Side-chain swaps in a minibinder against NADH-quinone oxidoreductase subunit 2

The target is NADH-quinone oxidoreductase subunit 2 from Planctomycetota.

Target sequence: MSTGDRILTDEMIAEIKEFFPRYPSRQAVTLPALHIVNEKLRHVPLQAVVEIAQLLDLAPAEVQDTLSFYGMFPQDKPHGRTRAWVCRSISCALRGGDELLEHMCDEAGIEPGQTTPDGSLTLEFAECLGACEHAPCILANEELHKSVTKEEATKLLGTFK

Starting binder sequence: GHHHHISNLARIYLIFLMQRVEEALKGRNPELYERLMELGREIARHGSEDAFEEAMELYEKHGMQLYVEHLYFLFHRDQ

The two are predicted to dock like this:
Amino acid sequence: MSTGDRILTDEMIAEIKEFFPRYPSRQAVTLPALHIVNEKLRHVPLQAVVEIAQLLDLAPAEVQDTLSFYGMFPQDKPHGRTRAWVCRSISCALRGGDELLEHMCDEAGIEPGQTTPDGSLTLEFAECLGACEHAPCILANEELHKSVTKEEATKLLGTFK
Amino acid sequence: GHHHHISNLARIYLIFLMQRVEEALKGRNPELYERLMELGREIARHGSEDAFEEAMELYEKHGMQLYVEHLYFLFHRDQ
């Protein structure tokens, strides 16, 4: 035990434990646990990995393997208060999706996967958002924006605080 | 209904899962890869219970137990 303060709060632990009766093993609870931590902290520090492993009776490497499997859980710094996923599927590319992503990166002053200096936005791309008939699409946190033009994207970027 | 609501965040998890399917199968078992990608798209787009069940069976049949567990979470996380 290395730190004076733990990462997992009693609330997080209770939420994670709610999955125990619904899932076939403690290892199956790893992804829900990572999700809960990331939802509240916007990243999963290494200490949280160790604490999840202790809670689930797993090796820290097993938890880290699941974390790395998804690639969407930052460990060093929180992702932005808004995470925006821009579709980069073939269908979106045919409708200007790559140009839209390039436009948004230029406007925000970052590359895909990066977070703006003020912490307001992390801009990501994804291969398919499940809404190809409405391409190009942007998923901002939980809100899906359909058939987004460059002008609409600029306005959308202005809303991220 | 015959289609579940799949939250937009669950779609992101599914996209990453599908990327791992591509890495694991595209060069080794292209027919399974193609089918799983089709099913994943149907789950993401419509929340299809039929597609979910077939994908679970295929993952299980081919010894991809972690994919079974992760897909189960993705499909039911908002229930």

All structures and binding effects here are computed rather than measured, and they may be mistaken.

The starting binder is the first reference. Its Ile15 touches target Cys128 and Leu129, and its Phe16 lies against target Tyr70, Gly71, Met72 and Trp85. Quick check on p.Ile15Gly with p.Phe16Ala, both in helix 1: gain, loss, or wash?

Prediction: A wash, so the reference stays. Gly15 grazes target Glu127 and Ala16 keeps only target Tyr70, while binder Arg11 picks up target Leu129. Neither large side chain appears essential here.

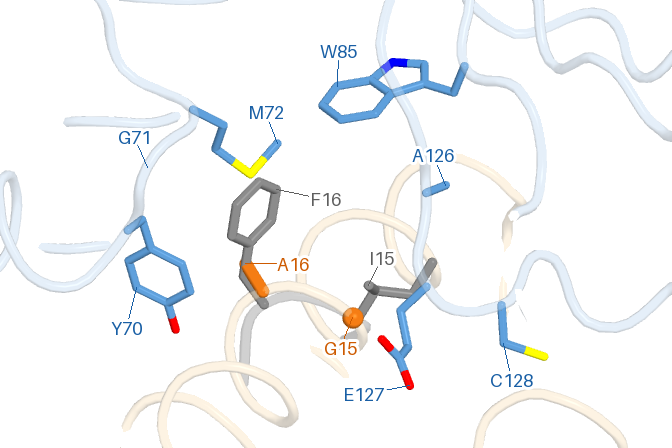
Swaps p.Ile15Gly and p.Phe16Ala near target Tyr70, Trp85 and Glu127, with old side chains gray, new ones orange and target residues blue. The close-ups each come from a single predicted structure, whose polar contacts are dashed; the text goes by what most predictions agree on, which may be fewer bonds.

Binder Leu17, also in helix 1, rests on target Phe69. Does p.Leu17His improve binding?

Prediction: Yes, an improvement, and this design becomes the reference. His17 hydrogen-bonds to target Tyr70, although binder Ile15 loses target Leu129. A polar ring probably suits this spot because tyrosine offers a partner that leucine cannot use.

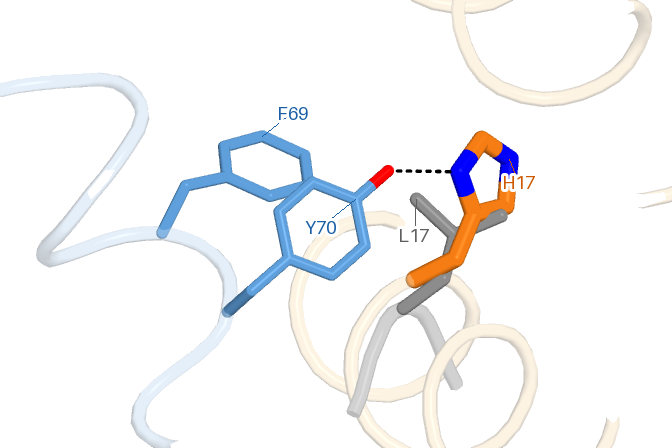
Swap p.Leu17His beside target Phe69 and Tyr70.

Binder Tyr13 sits among target Leu31, His35, Tyr70, Met72 and Phe73, hydrogen-bonding to His35. Binder Glu69, in helix 4, touches target Ala28. Is the effect of p.Tyr13Phe with p.Glu69Arg on affinity positive, negative, or null?

Prediction: Negative, and neither swap is kept. Phe13 loses the hydrogen bond and target Leu31, while Arg69 touches target Gln27 and Ala28. The missing hydroxyl is a plausible cause, but the charge reversal may contribute.

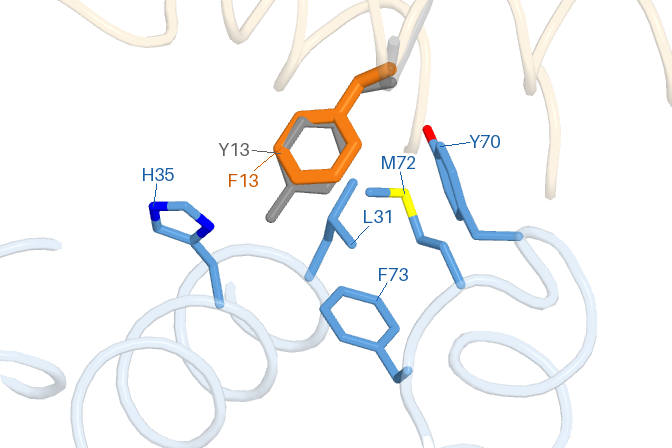
Swap p.Tyr13Phe among target Leu31, His35, Tyr70, Met72 and Phe73.

Binder Tyr13 fills that same pocket, with Phe16 a turn away against target Tyr70, Gly71 and Met72. Relative to the reference, would p.Tyr13Leu with p.Phe16Leu be expected to raise or lower binding?

Prediction: Lower it greatly, most likely, so the reference stands. The binder cannot be placed reliably, leaving no new contacts to interpret. Since alanine is tolerated at 16 in the first design, suspicion falls mainly on losing Tyr13.

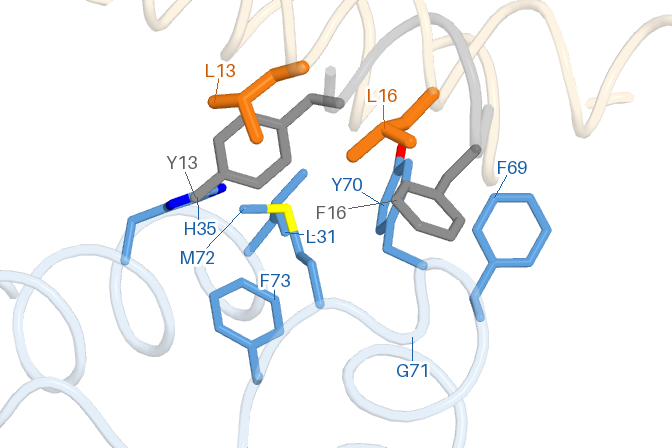
Swaps p.Tyr13Leu and p.Phe16Leu with target His35, Tyr70 and Met72.

Binder Arg11 only brushes target Leu129, while Arg77, in the binder's tail, hydrogen-bonds to target His35. Do p.Arg11Leu and p.Arg77Leu make this a better binder?

Prediction: Yes, they do, and both enter the reference. Leu77 lies against target His35, Leu11 has no stable contact, and binder Ile15 and Met18 gain target Leu129. Nonpolar contact with the histidine ring may serve better than a flexible arginine's hydrogen bond, though neither swap is tested alone.

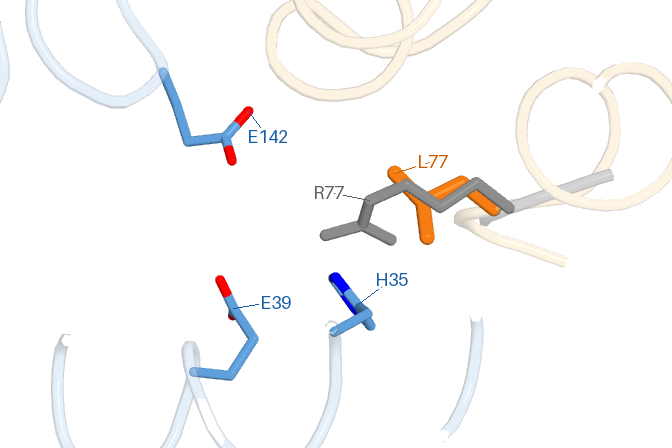
Swap p.Arg77Leu with target His35, Glu39 and Glu142.

Binder Phe73, in helix 4, nestles among target Phe19, Leu31, Pro32 and His35. Is p.Phe73Leu likely to strengthen binding?

Prediction: No, it probably weakens it severely, and the swap is dropped. Leu73 reaches only target Ala28, and the binder shifts position. This largely hydrophobic patch seems to need the reach and flat face of an aromatic ring.

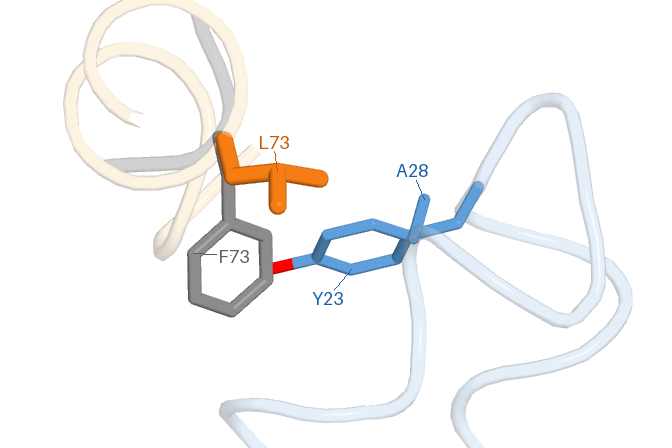
Swap p.Phe73Leu near target Tyr23 and Ala28, with the old binder laid onto the new pose.

Binder Tyr13 hydrogen-bonds to target His35 in its pocket, and binder Ile15 now touches target Ala126, Glu127 and Leu129. Quick check on p.Tyr13Val with p.Ile15His: gain, loss, or wash?

Prediction: A large loss, leaving the reference unchanged. Val13 loses target His35 and Phe73 and the binder moves, although His15 hydrogen-bonds to the backbone of target Glu127. Valine is probably too short for the pocket, but His15 may share the blame.

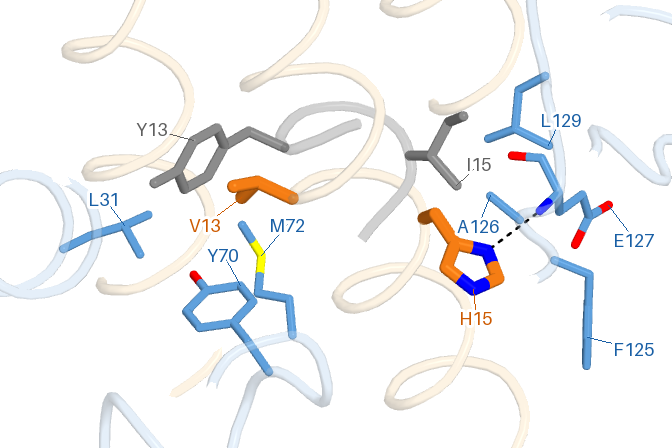
Swaps p.Tyr13Val and p.Ile15His near target Leu31, Tyr70, Met72 and Glu127.

Binder Phe16 covers target Tyr70, Gly71, Met72 and Trp85, and binder Glu69 meets target Ala28. Does the design with p.Phe16Arg and p.Glu69Met represent an improvement in binding?

Prediction: No, a regression, and it is set aside. Arg16 keeps target Tyr70 and Trp85, Met69 moves to target Gln27, and binder Phe73 loses target Phe19 and His35. Given alanine's tolerance at 16, any cost there may come from putting charge on a nonpolar surface.

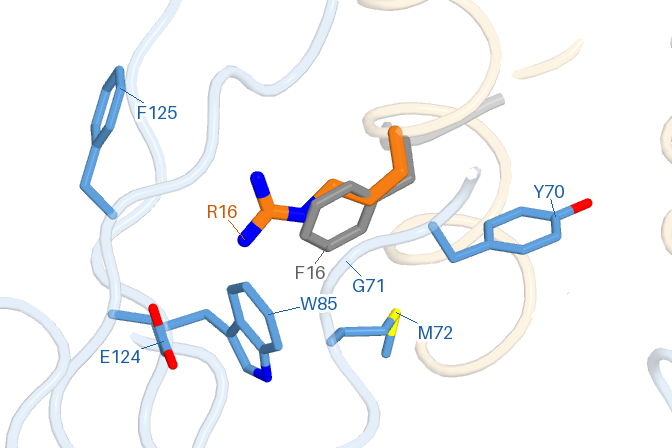
Swap p.Phe16Arg against target Tyr70, Gly71, Met72 and Trp85.

Binder Ile15 contacts target Ala126, Glu127 and Leu129, while Arg45, in binder helix 2, hydrogen-bonds to the backbone of target Gly130. Is the effect of p.Ile15Val with p.Arg45Glu on affinity positive, negative, or null?

Prediction: Null, so the reference holds. Val15 keeps only target Glu127, and Glu45 touches target Gly130 without the hydrogen bond. The lost contacts appear to contribute little.

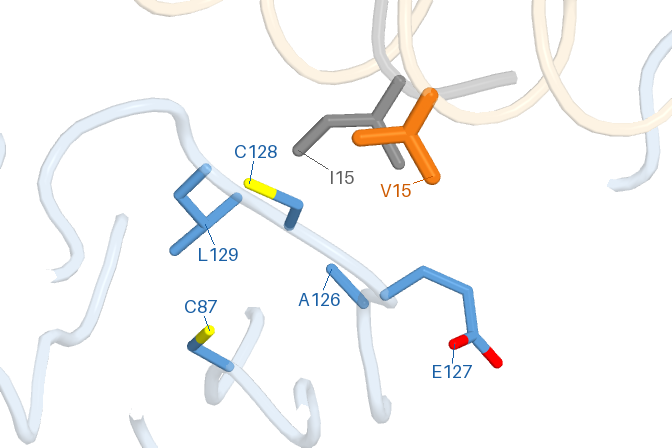
Swap p.Ile15Val beside target Ala126, Glu127 and Leu129.

Binder Tyr13 and Phe16 both press against target Tyr70 and Met72. Relative to the reference, would p.Tyr13Arg with p.Phe16Asp be expected to raise or lower binding?

Prediction: Lower it sharply, most likely, and both are discarded. In a shifted pose, Arg13 hydrogen-bonds to target His35 and forms a salt bridge with target Glu39, while Asp16 bonds to the target backbone at Gly71 and Met72. These links probably cannot repay the lost aromatic packing and the cost of stripping water from charges.

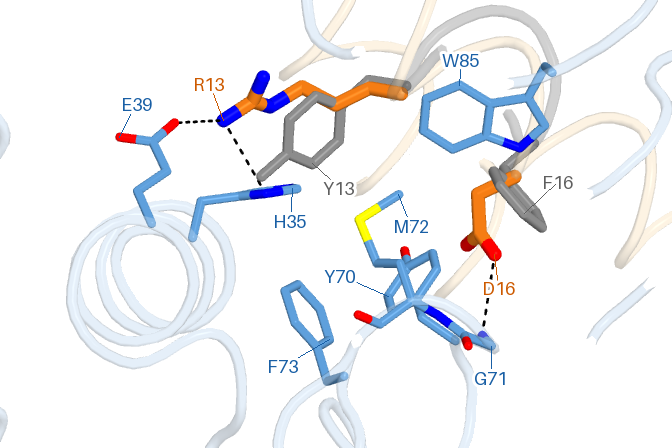
Swaps p.Tyr13Arg and p.Phe16Asp with target His35, Glu39, Gly71 and Met72.

Neither Leu11 in binder helix 1 nor Leu74 in helix 4 has a lasting target contact. Do p.Leu11Arg and p.Leu74Ile make this a better binder?

Prediction: Yes, and this design becomes the reference. Ile74 reaches target Tyr70, while the restored Arg11 finds no regular partner. Isoleucine's different branching may fit the ring better, though the pairing prevents assigning credit.

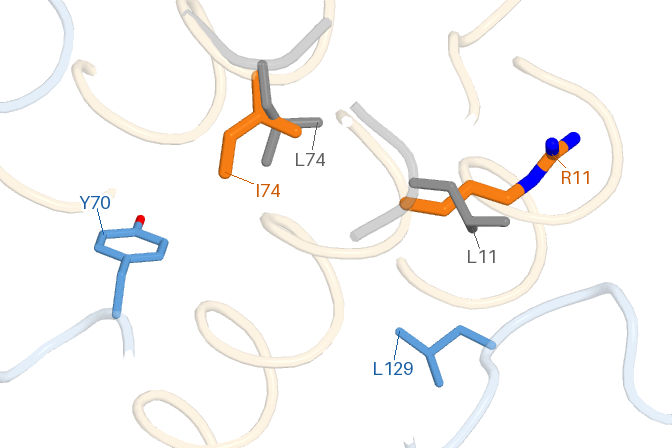
Swaps p.Leu11Arg and p.Leu74Ile with target Tyr70 and Leu129.

Binder Ile12 sits against target Met72, Trp85 and Leu139, and binder Glu69 against target Ala28. Is p.Ile12Leu with p.Glu69Asp likely to strengthen binding?

Prediction: No, it is probably neutral, and the reference stays. Leu12 retains target Met72 and Trp85, and Asp69 retains target Ala28. Both swaps preserve side-chain character, which may be enough.

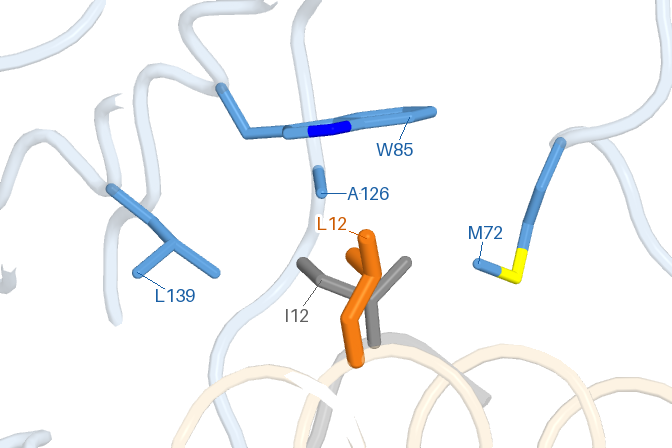
Swap p.Ile12Leu among target Met72, Trp85 and Leu139.

Binder Phe73 contacts target Phe19, Leu31, Pro32 and His35, and binder Leu77 shares that histidine. Quick check on p.Phe73Leu with p.Leu77Arg: gain, loss, or wash?

Prediction: A large loss, so neither carries forward. Leu73 meets target Tyr23 and Ala28 instead, Arg77 only skims the surface, and binder His17 loses its hydrogen bond. Since p.Phe73Leu alone is very damaging, the missing ring could explain most of this.

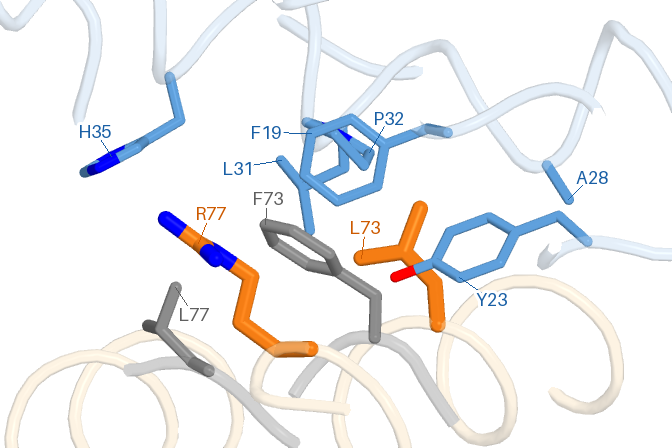
Swaps p.Phe73Leu and p.Leu77Arg near target Phe19, Tyr23, Ala28 and His35.

Binder Asn8 touches target Leu139 and hydrogen-bonds to the backbone of target Glu142, whose negative charge lies near binder Asp78. Does the design with p.Asn8Leu and p.Asp78Tyr improve binding?

Prediction: No, a regression, and the reference remains. Leu8 touches target Leu139 and Leu144, Tyr78 has no settled contact, and binder Ile74 and Leu77 lose their target partners. These losses and the missing backbone bond may outweigh any relief of charge repulsion.

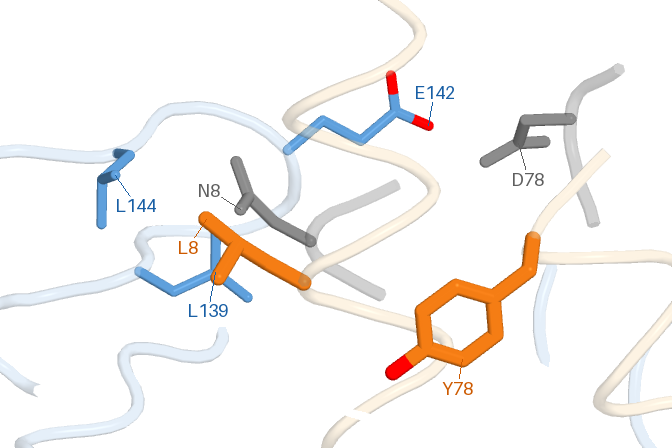
Swaps p.Asn8Leu and p.Asp78Tyr with target Leu139, Glu142 and Leu144.

Binder Asn8 has that same bond to target Glu142, and Tyr67, in binder helix 4, leans on target Phe69. Is the effect of p.Asn8Ile with p.Tyr67Asn on affinity positive, negative, or null?

Prediction: Strongly negative, so both are dropped. Ile8 touches target Leu139 and Leu144 without the bond, and Asn67 scarcely reaches target Phe69. The steeper fall than in the Leu8 design suggests that Tyr67's ring matters, although isoleucine may also fit poorly.

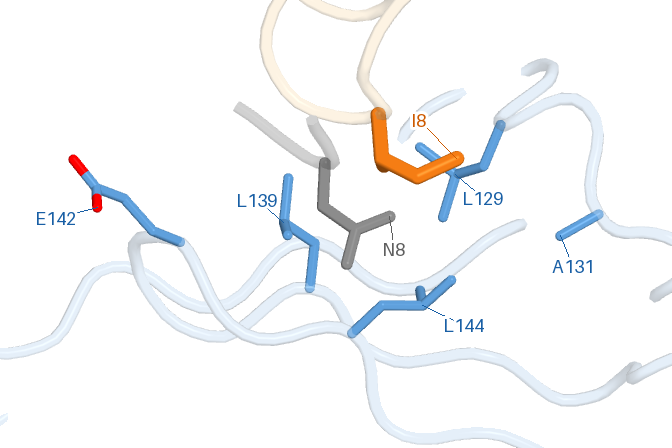
Swap p.Asn8Ile beside target Leu139, Glu142 and Leu144.

Binder Arg20 lies along target Phe69 and hydrogen-bonds to its backbone, while Tyr59, in binder helix 3, has no persistent target contact. Would p.Arg20Gln with p.Tyr59Phe be expected to raise or lower binding?

Prediction: Neither; binding is likely unchanged, as is the reference. Gln20 still touches target Phe69, and Phe59 remains unengaged. The backbone bond seems dispensable. Binder His17 also loses its bond to target Tyr70, so that bond may not fully explain histidine's earlier benefit.

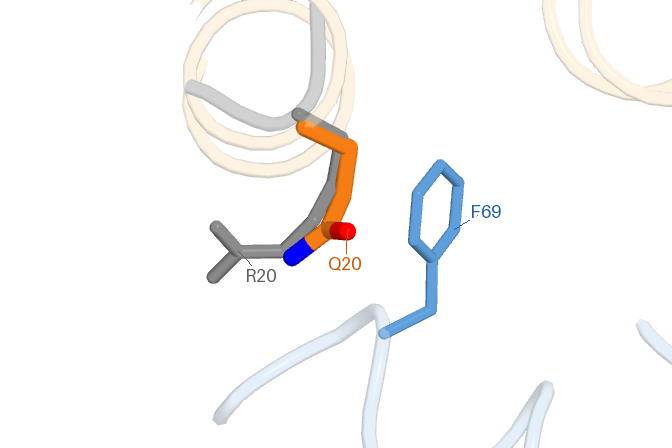
Swap p.Arg20Gln beside target Phe69.

Binder Arg20 bonds to target Phe69 as before, and binder Arg45 now simply rests on target Gly130. Do p.Arg20Gln and p.Arg45Glu make this a better binder?

Prediction: No, it is about the same, and neither is adopted. Gln20 stays against target Phe69, while Glu45 hardly meets target Gly130. Neither position seems to need a positive charge.

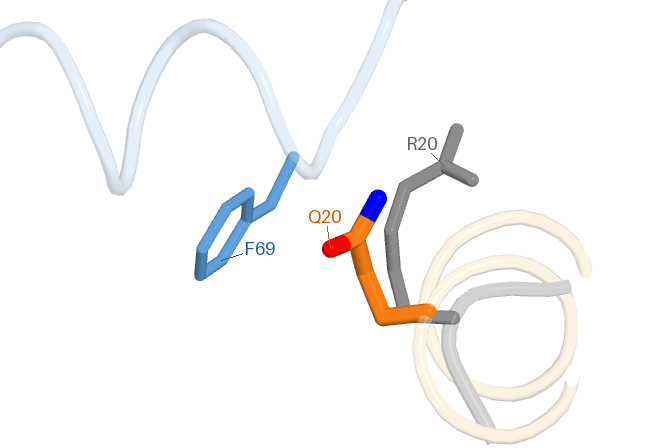
Swap p.Arg20Gln in this design, with target Phe69.

Binder Glu69 touches target Ala28. Is p.Glu69Asp alone likely to strengthen binding?

Prediction: No, it is probably neutral, so Glu69 stays. Asp69 keeps the contact, and binder His70 gains target Thr66. The shorter acid apparently reaches far enough.

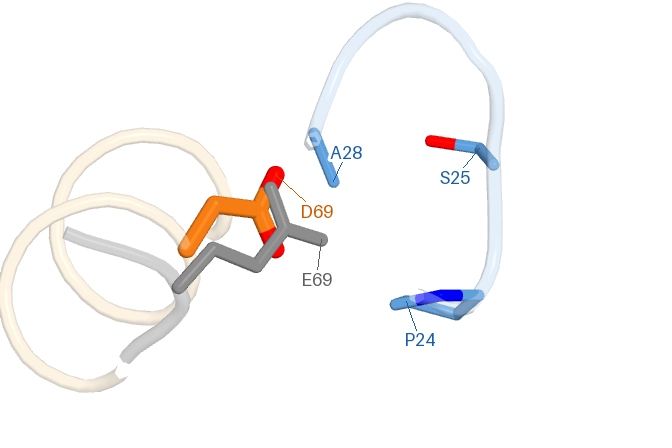
Swap p.Glu69Asp near target Pro24, Ser25 and Ala28.

The best design overall carries p.Leu17His, p.Leu74Ile and p.Arg77Leu. It has a confidently modelled interface and is predicted to bind far better than the start.

Final sequence: GHHHHISNLARIYLIFHMQRVEEALKGRNPELYERLMELGREIARHGSEDAFEEAMELYEKHGMQLYVEHLYFIFHLDQ

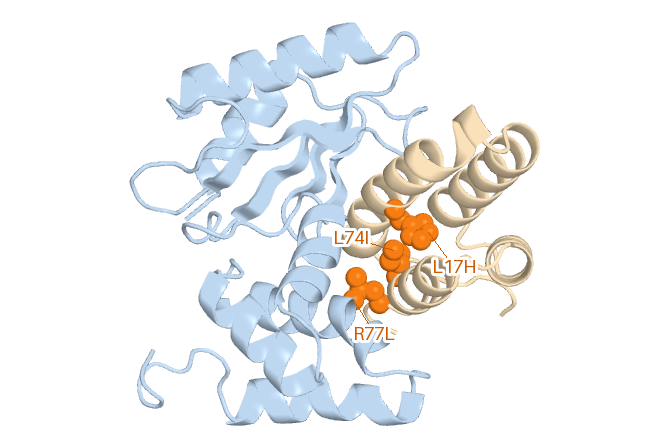
The whole final complex, with the target pale blue, the binder pale orange and side chains that differ from the start as orange spheres.

The predictions favor aromatic anchors on binder helices 1 and 4. The clearest is Phe73, against target Phe19, Leu31, Pro32 and His35. Paired swaps also support Tyr13, which combines packing with a hydrogen bond to target His35, and more tentatively Tyr67 on target Phe69. Around these they favor binder His17 and Ile74 beside target Tyr70, Leu77 on target His35, a hydrophobic residue at 12, and Asn8 for its bond to the target backbone.

Binder positions 15, 20 and 45 appear tolerant, and 69 accepts either acid. Position 16 can shrink to alanine, but designs with a charge there fare worse. The predictions argue against replacing the anchor rings with aliphatic or charged side chains, even when new hydrogen bonds or a salt bridge appear in return.